Interviewer: The target is a YCII-related domain-containing protein from Candidatus Bathyarchaeota archaeon.

Target sequence: MKFDEFTVSFLLARPDAPKLREAEGNRLQDAHLRYLSKLHDEGNLLAPGPVIGPRTHPLRGFCIFRVPPDEAKKLMEDDPMFKAGRHIHEHHPWMVPTGVISFPKSHLPVSTSEVSD

Starting nanobody, numbered sequentially: QVQLVESGGGSVQAGGSLRLSCAASGYTSSIIVMAWFRQAPGKGDERVAVIYKKSGGTNYADSVKGRFTISQDNAKNTVYLQMNSLKPEDTALYYCASLLPKNLFGSDMNWGQGTQVTVSS

Designer: Every structure and binding outcome here is a computed prediction, not a measurement.

Interviewer: How does D108K affect the binder's predicted affinity?

Designer: There is no discernible effect, so the template stays. D108, in CDR3, forms a salt bridge with the target's R60, which lysine cannot replace. That suggests the bridge is dispensable, though the variant's pose is uncertain.

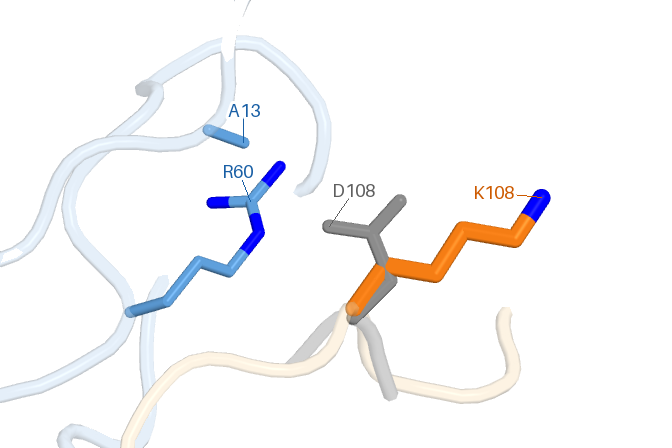
D108K near the target's A13 and R60, with the old side chain gray, the new one orange and target residues blue. In every panel, a dashed line is a polar contact in that particular model; the description keeps to bonds found in a majority of the models.

Interviewer: What's your verdict on F105M with G106R: a help, a hindrance, or neither?

Designer: A predicted hindrance. In CDR3, F105 packs against the target's H32, L33, L36, P48, G49 and P109, while G106's backbone hydrogen-bonds to target H87. The variant has no reliable pose. Losing the ring or crowding the glycine's site could each be responsible.

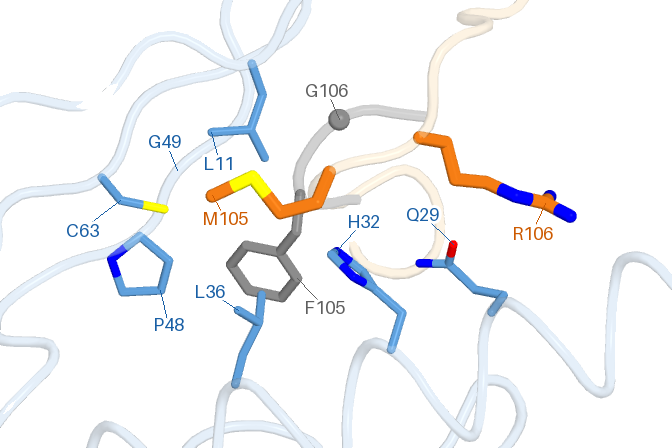
F105M and G106R, with target residues including Q29, H32, L36 and P48.

Interviewer: Does N103H sacrifice binding strength?

Designer: No, predicted strength is preserved, and the template stands. Both side chains at this CDR3 position only graze the target's Q29 and P50, so little seems at stake. The binder's P101 loses its backbone hydrogen bond to Q29 without evident cost.

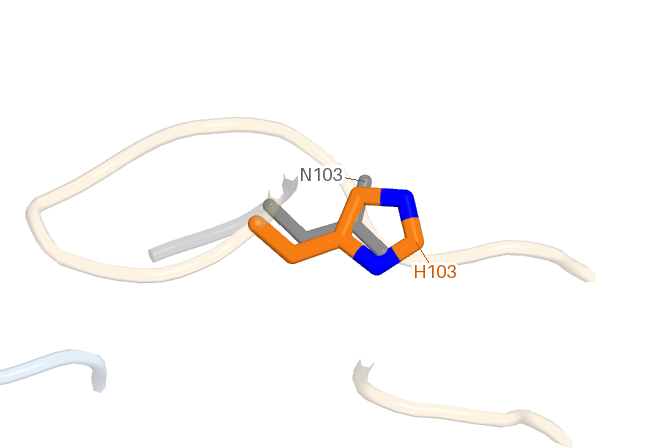
N103H, with no target residue close enough to draw.

Interviewer: Would a variant with L99W and G106W beat the template?

Designer: Probably not; it is predicted to fall short. L99, in CDR3, rests on the target's P50, and G106 bonds to its H87. Two tryptophans may be too bulky, but without a trustworthy pose I can't blame either individually.

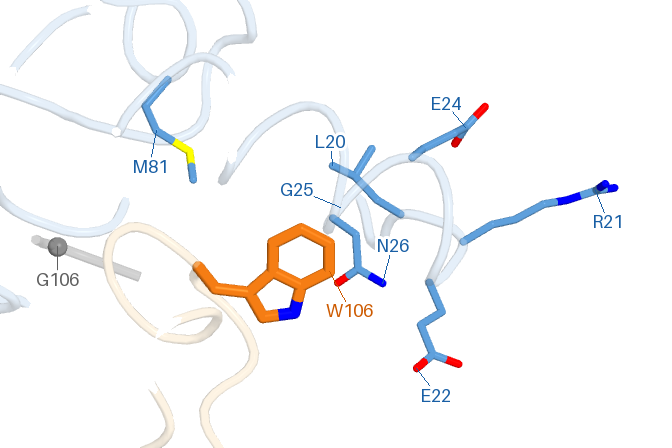
G106W laid onto the earlier design's pose, with target residues including L20, G25, N26 and M81.

Interviewer: True or false: A35M with F105L costs the binder some binding.

Designer: True, in the prediction. A35, in CDR1, just brushes the target's I52, and methionine needs more room. Leucine keeps position 105 hydrophobic but lacks the broad ring that meets target L33 and L36. Either could matter, and the new contacts are unresolved.

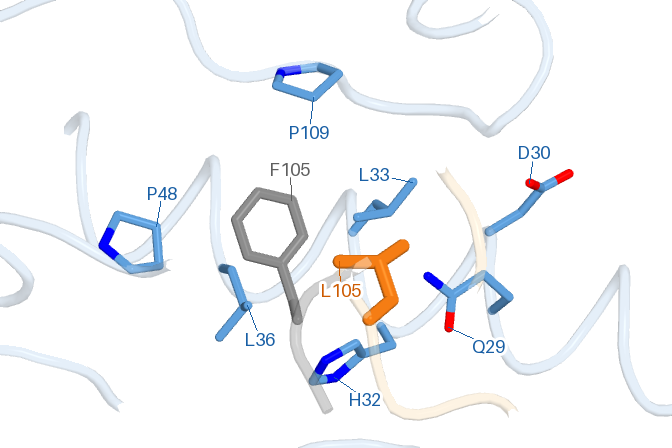
F105L laid onto the earlier design's pose, with target residues including H32, L33, L36 and P48.

Interviewer: Would S107G help or hurt the interaction?

Designer: It is predicted to help, and becomes the template. Serine hydrogen-bonds to the target's Q29, whereas glycine only skims its R60 and H87. The contacts don't explain the gain; perhaps glycine lets CDR3 bend in a way serine resists.

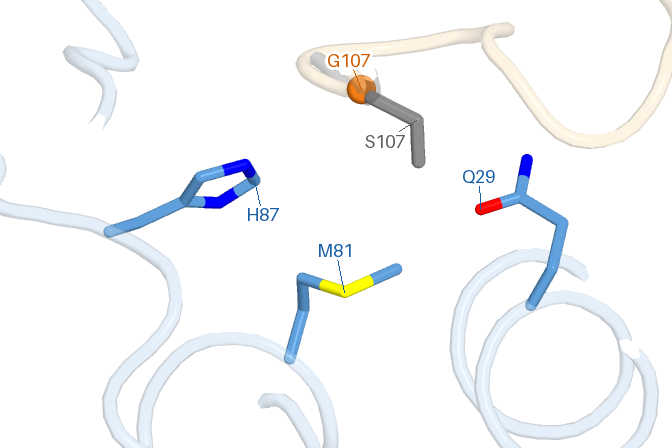
S107G beside the target's Q29, M81 and H87.

Interviewer: What do N103D and G107S together do to affinity?

Designer: Predicted affinity decreases, with no dependable pose. N103 makes only slight contact with the target's Q29, and aspartate adds a charge there. Restoring serine undoes the previous round's gain, which could be explanation enough, so aspartate's effect stays unknown.

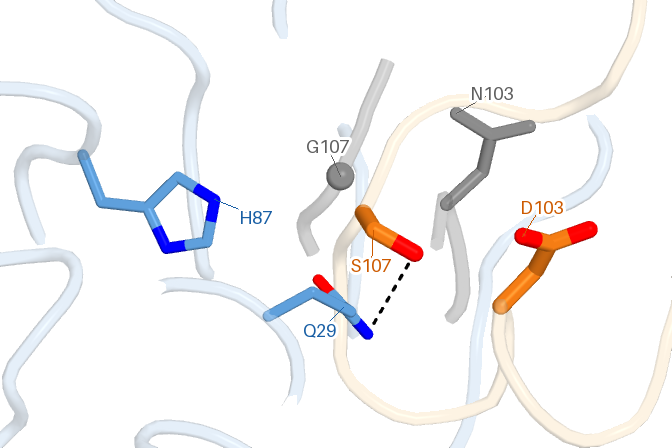
N103D and G107S near the target's Q29 and H87.

Interviewer: And your verdict on F105Q?

Designer: A hindrance, as modelled. Phenylalanine lies in a largely hydrophobic pocket formed by target residues including L33, L36, P48 and P50. Glutamine's placement is uncertain, but a flexible polar chain is probably a poor substitute for that ring.

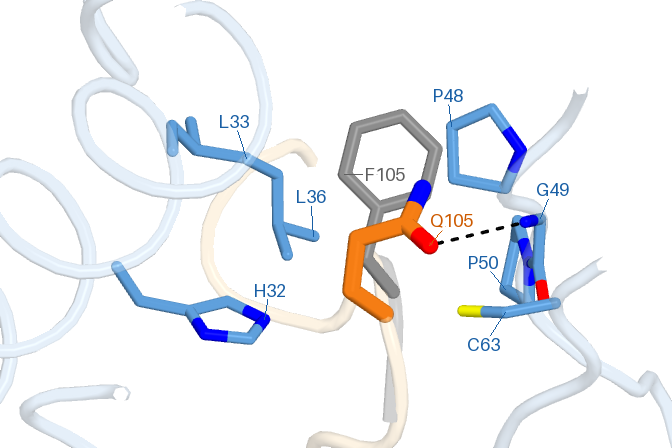
F105Q, with target residues including H32, L33, L36, P48 and P50.

Interviewer: Does G106N give up any strength?

Designer: No, computed strength holds about level, so the template keeps glycine. Asparagine retains the backbone bond to target H87, hydrogen-bonds to Q29 and packs against M81. Elsewhere, the binder's D108 gains a salt bridge to target R86, and its W111 trades target R60 for P54. Extra contacts need not mean a better design.

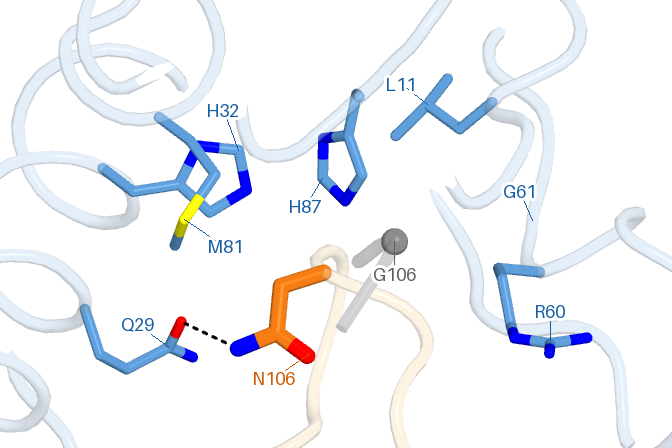
G106N, with target residues including Q29, M81 and H87.

Interviewer: If built, would I32T outdo the template?

Designer: Probably not; it is expected to bind less well. I32, in CDR1, lightly touches the target's V115, and the threonine variant has no clear pose. So slight a contact hardly explains the loss, though isoleucine may also support the binder's loops.

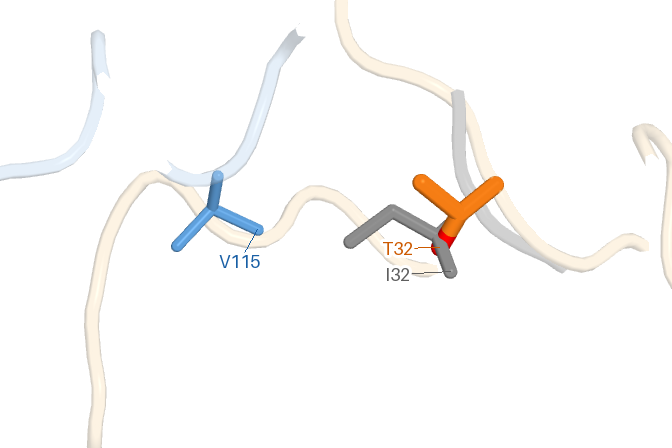
I32T laid onto the earlier design's pose, beside the target's V115.

Interviewer: True or false: A35L loses binding.

Designer: True, and the predicted loss is large. Alanine sits at the edge of the target's I52, which the binder's V33 and M109 pack against in the starting design. No reliable pose emerges with leucine, and I infer that it overfills a tight space.

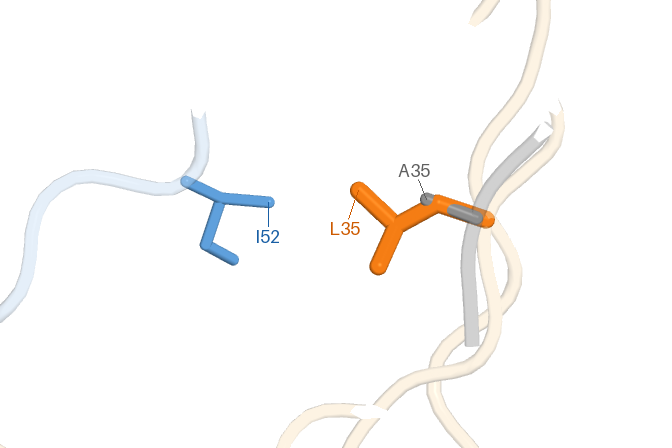
A35L beside the target's I52.

Interviewer: Does L104N help or hurt?

Designer: It hurts, by prediction. This CDR3 leucine packs against the target's P50 and V115, and its backbone hydrogen-bonds to Q29. Asparagine's contacts are uncertain, but an amide likely suits those nonpolar neighbours poorly.

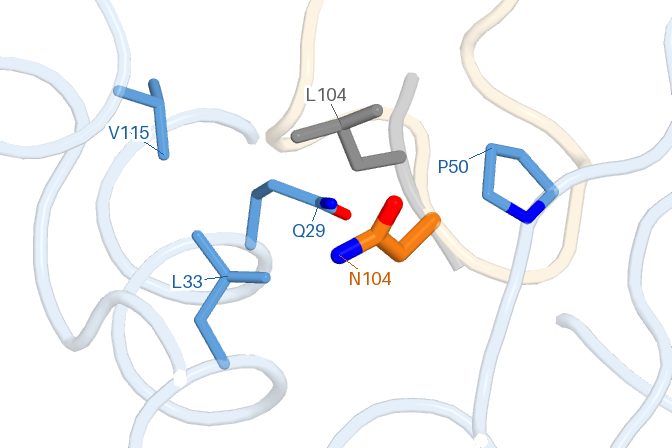
L104N among the target's Q29, L33, P50 and V115.

Interviewer: How does affinity respond to F105V with G107S?

Designer: It decreases in the model, and the pose is unresolved. Valine probably can't span the target pocket from L33 to P48 as phenylalanine does. But serine also replaces the favored glycine near target H87, so the blame can't be apportioned.

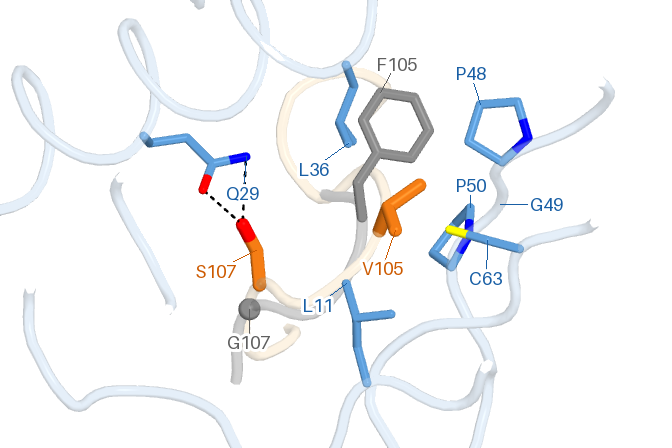
F105V and G107S, with target residues including Q29, L36, P48 and P50.

Interviewer: Is F105Y a help, a hindrance, or neither?

Designer: A large predicted help, and the new template. Tyrosine keeps the backbone bond to target H32 and the packing on L33, L36, P48, G49 and P50. Packing on H32 and P109 drops away, as does the binder's P101 contact with target S116. The retained ring plausibly preserves the fit, but no new hydrogen bond appears, and the contacts don't account for the gain.

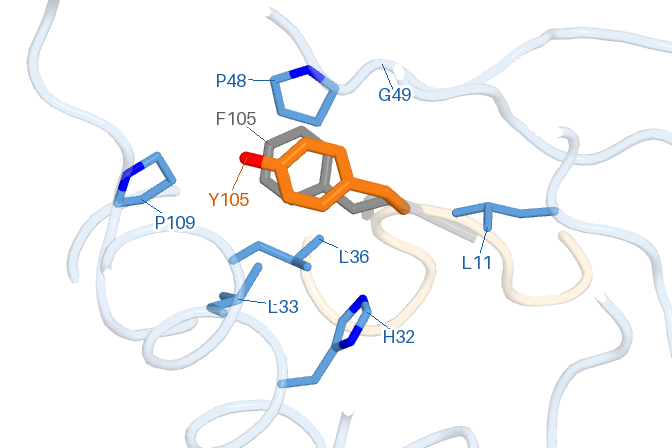
F105Y, with target residues including H32, L33, L36 and P48.

Interviewer: Do Y27S and Y105M sacrifice strength?

Designer: Yes, a great deal, as computed, and no firm pose remains. Y27, in CDR1, has no steady contact with the target, while Y105 occupies its pocket. Losing that ring is the likelier cause, though a structural role for Y27 can't be excluded.

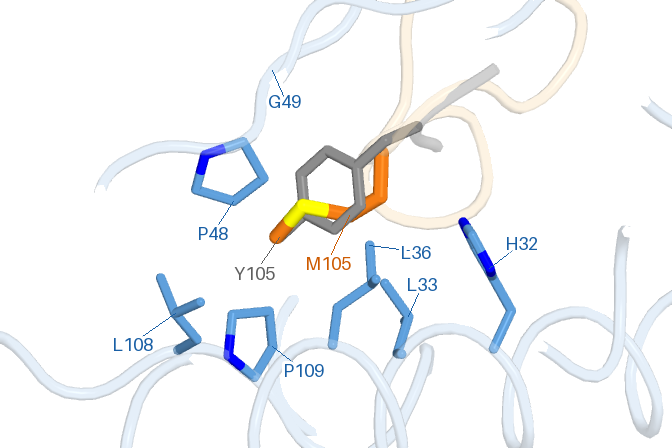
Y105M, with target residues including H32, L33, L36 and P48.

Interviewer: Would an L104F variant beat the template?

Designer: Probably not; the prediction puts it behind. Phenylalanine still packs on target P50 and V115 and keeps the backbone bond to Q29, but loses one to H32. The binder's L99 leaves target I52, while its P101 regains S116. The larger ring may nudge the loop out of position.

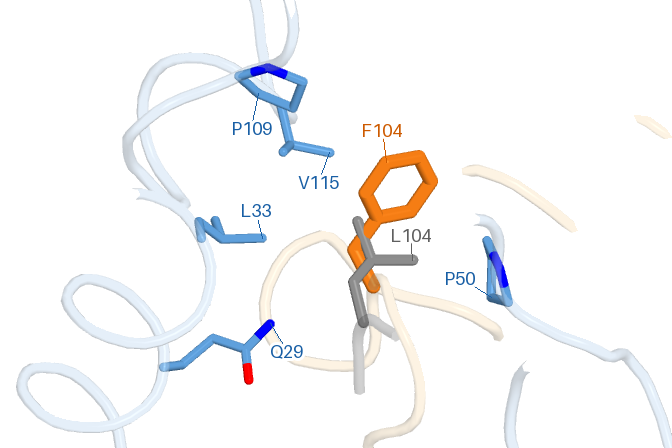
L104F, with target residues including Q29, P50 and V115.

Interviewer: True or false: K102R with G106S costs some binding.

Designer: False; predicted binding improves, and both enter the template. In CDR3, lysine only grazes target Q29 and T112, whereas arginine packs on G25 and bonds to Q29 through its backbone. Serine, like glycine, makes only glancing contacts. The binder's D108 gains a salt bridge to target R86 and a hydrogen bond to H87. Against that, binder Y95 and Y105 lose hydrogen bonds to target R55 and H32, and L99 loses packing on I52. The loop may be settling differently, but neither change can be credited alone.

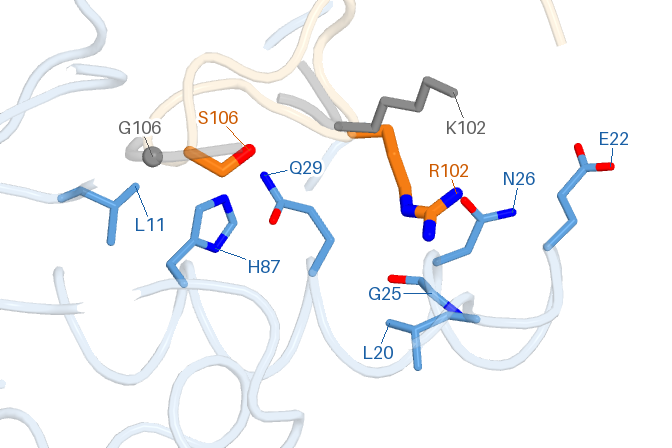
K102R and G106S, with target residues including L11, G25, Q29 and H87.

Interviewer: Would A35M by itself help or hurt?

Designer: It is predicted to hurt badly, so alanine stays. As with leucine, the light touch on target I52 gives way to an uncertain pose, again suggesting too little room.

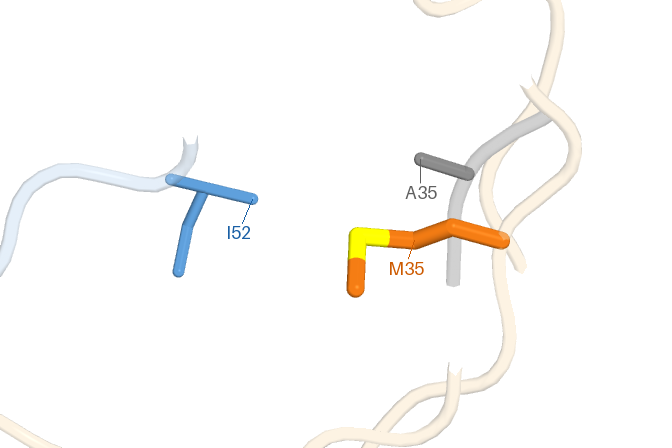
A35M beside the target's I52.

Interviewer: Which design is best overall?

Designer: The one carrying K102R, F105Y, G106S and S107G. It has a confidently modelled interface and is predicted to bind far better than the start.

Final sequence: QVQLVESGGGSVQAGGSLRLSCAASGYTSSIIVMAWFRQAPGKGDERVAVIYKKSGGTNYADSVKGRFTISQDNAKNTVYLQMNSLKPEDTALYYCASLLPRNLYSGDMNWGQGTQVTVSS

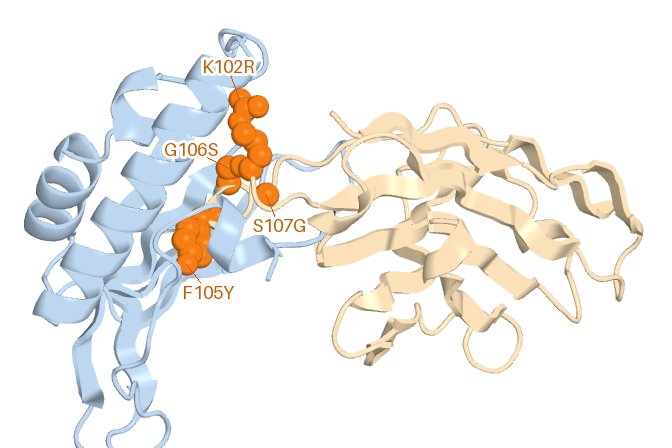
The whole final complex, with the target pale blue, the binder pale orange and side chains that differ from the start as orange spheres.

Interviewer: What does this target want from a binder?

Designer: The predictions favor an aromatic ring at binder position 105, tyrosine over phenylalanine, against the target's H32, L33, L36 and P48. They favor leucine at 104, against target P50 and V115, glycine at 107 and isoleucine at 32. Arginine at 102 and serine at 106 are supported only as a pair. Position 103 tolerates histidine, and 108 tolerates lysine despite aspartate's salt bridges.

The rest of the modelled interface includes binder L99 on target P50, P101 on T112 and V115, and V33 and M109 on I52. Framework residues F37, D45, R47 and W111 line the target's loop from I52 to T56. These contacts are never tested singly.

The predictions argue against bulk at 35, a polar or larger side chain at 104, and giving up the ring at 105. Very large residues at 106 are suspect too, though they appear only in paired changes.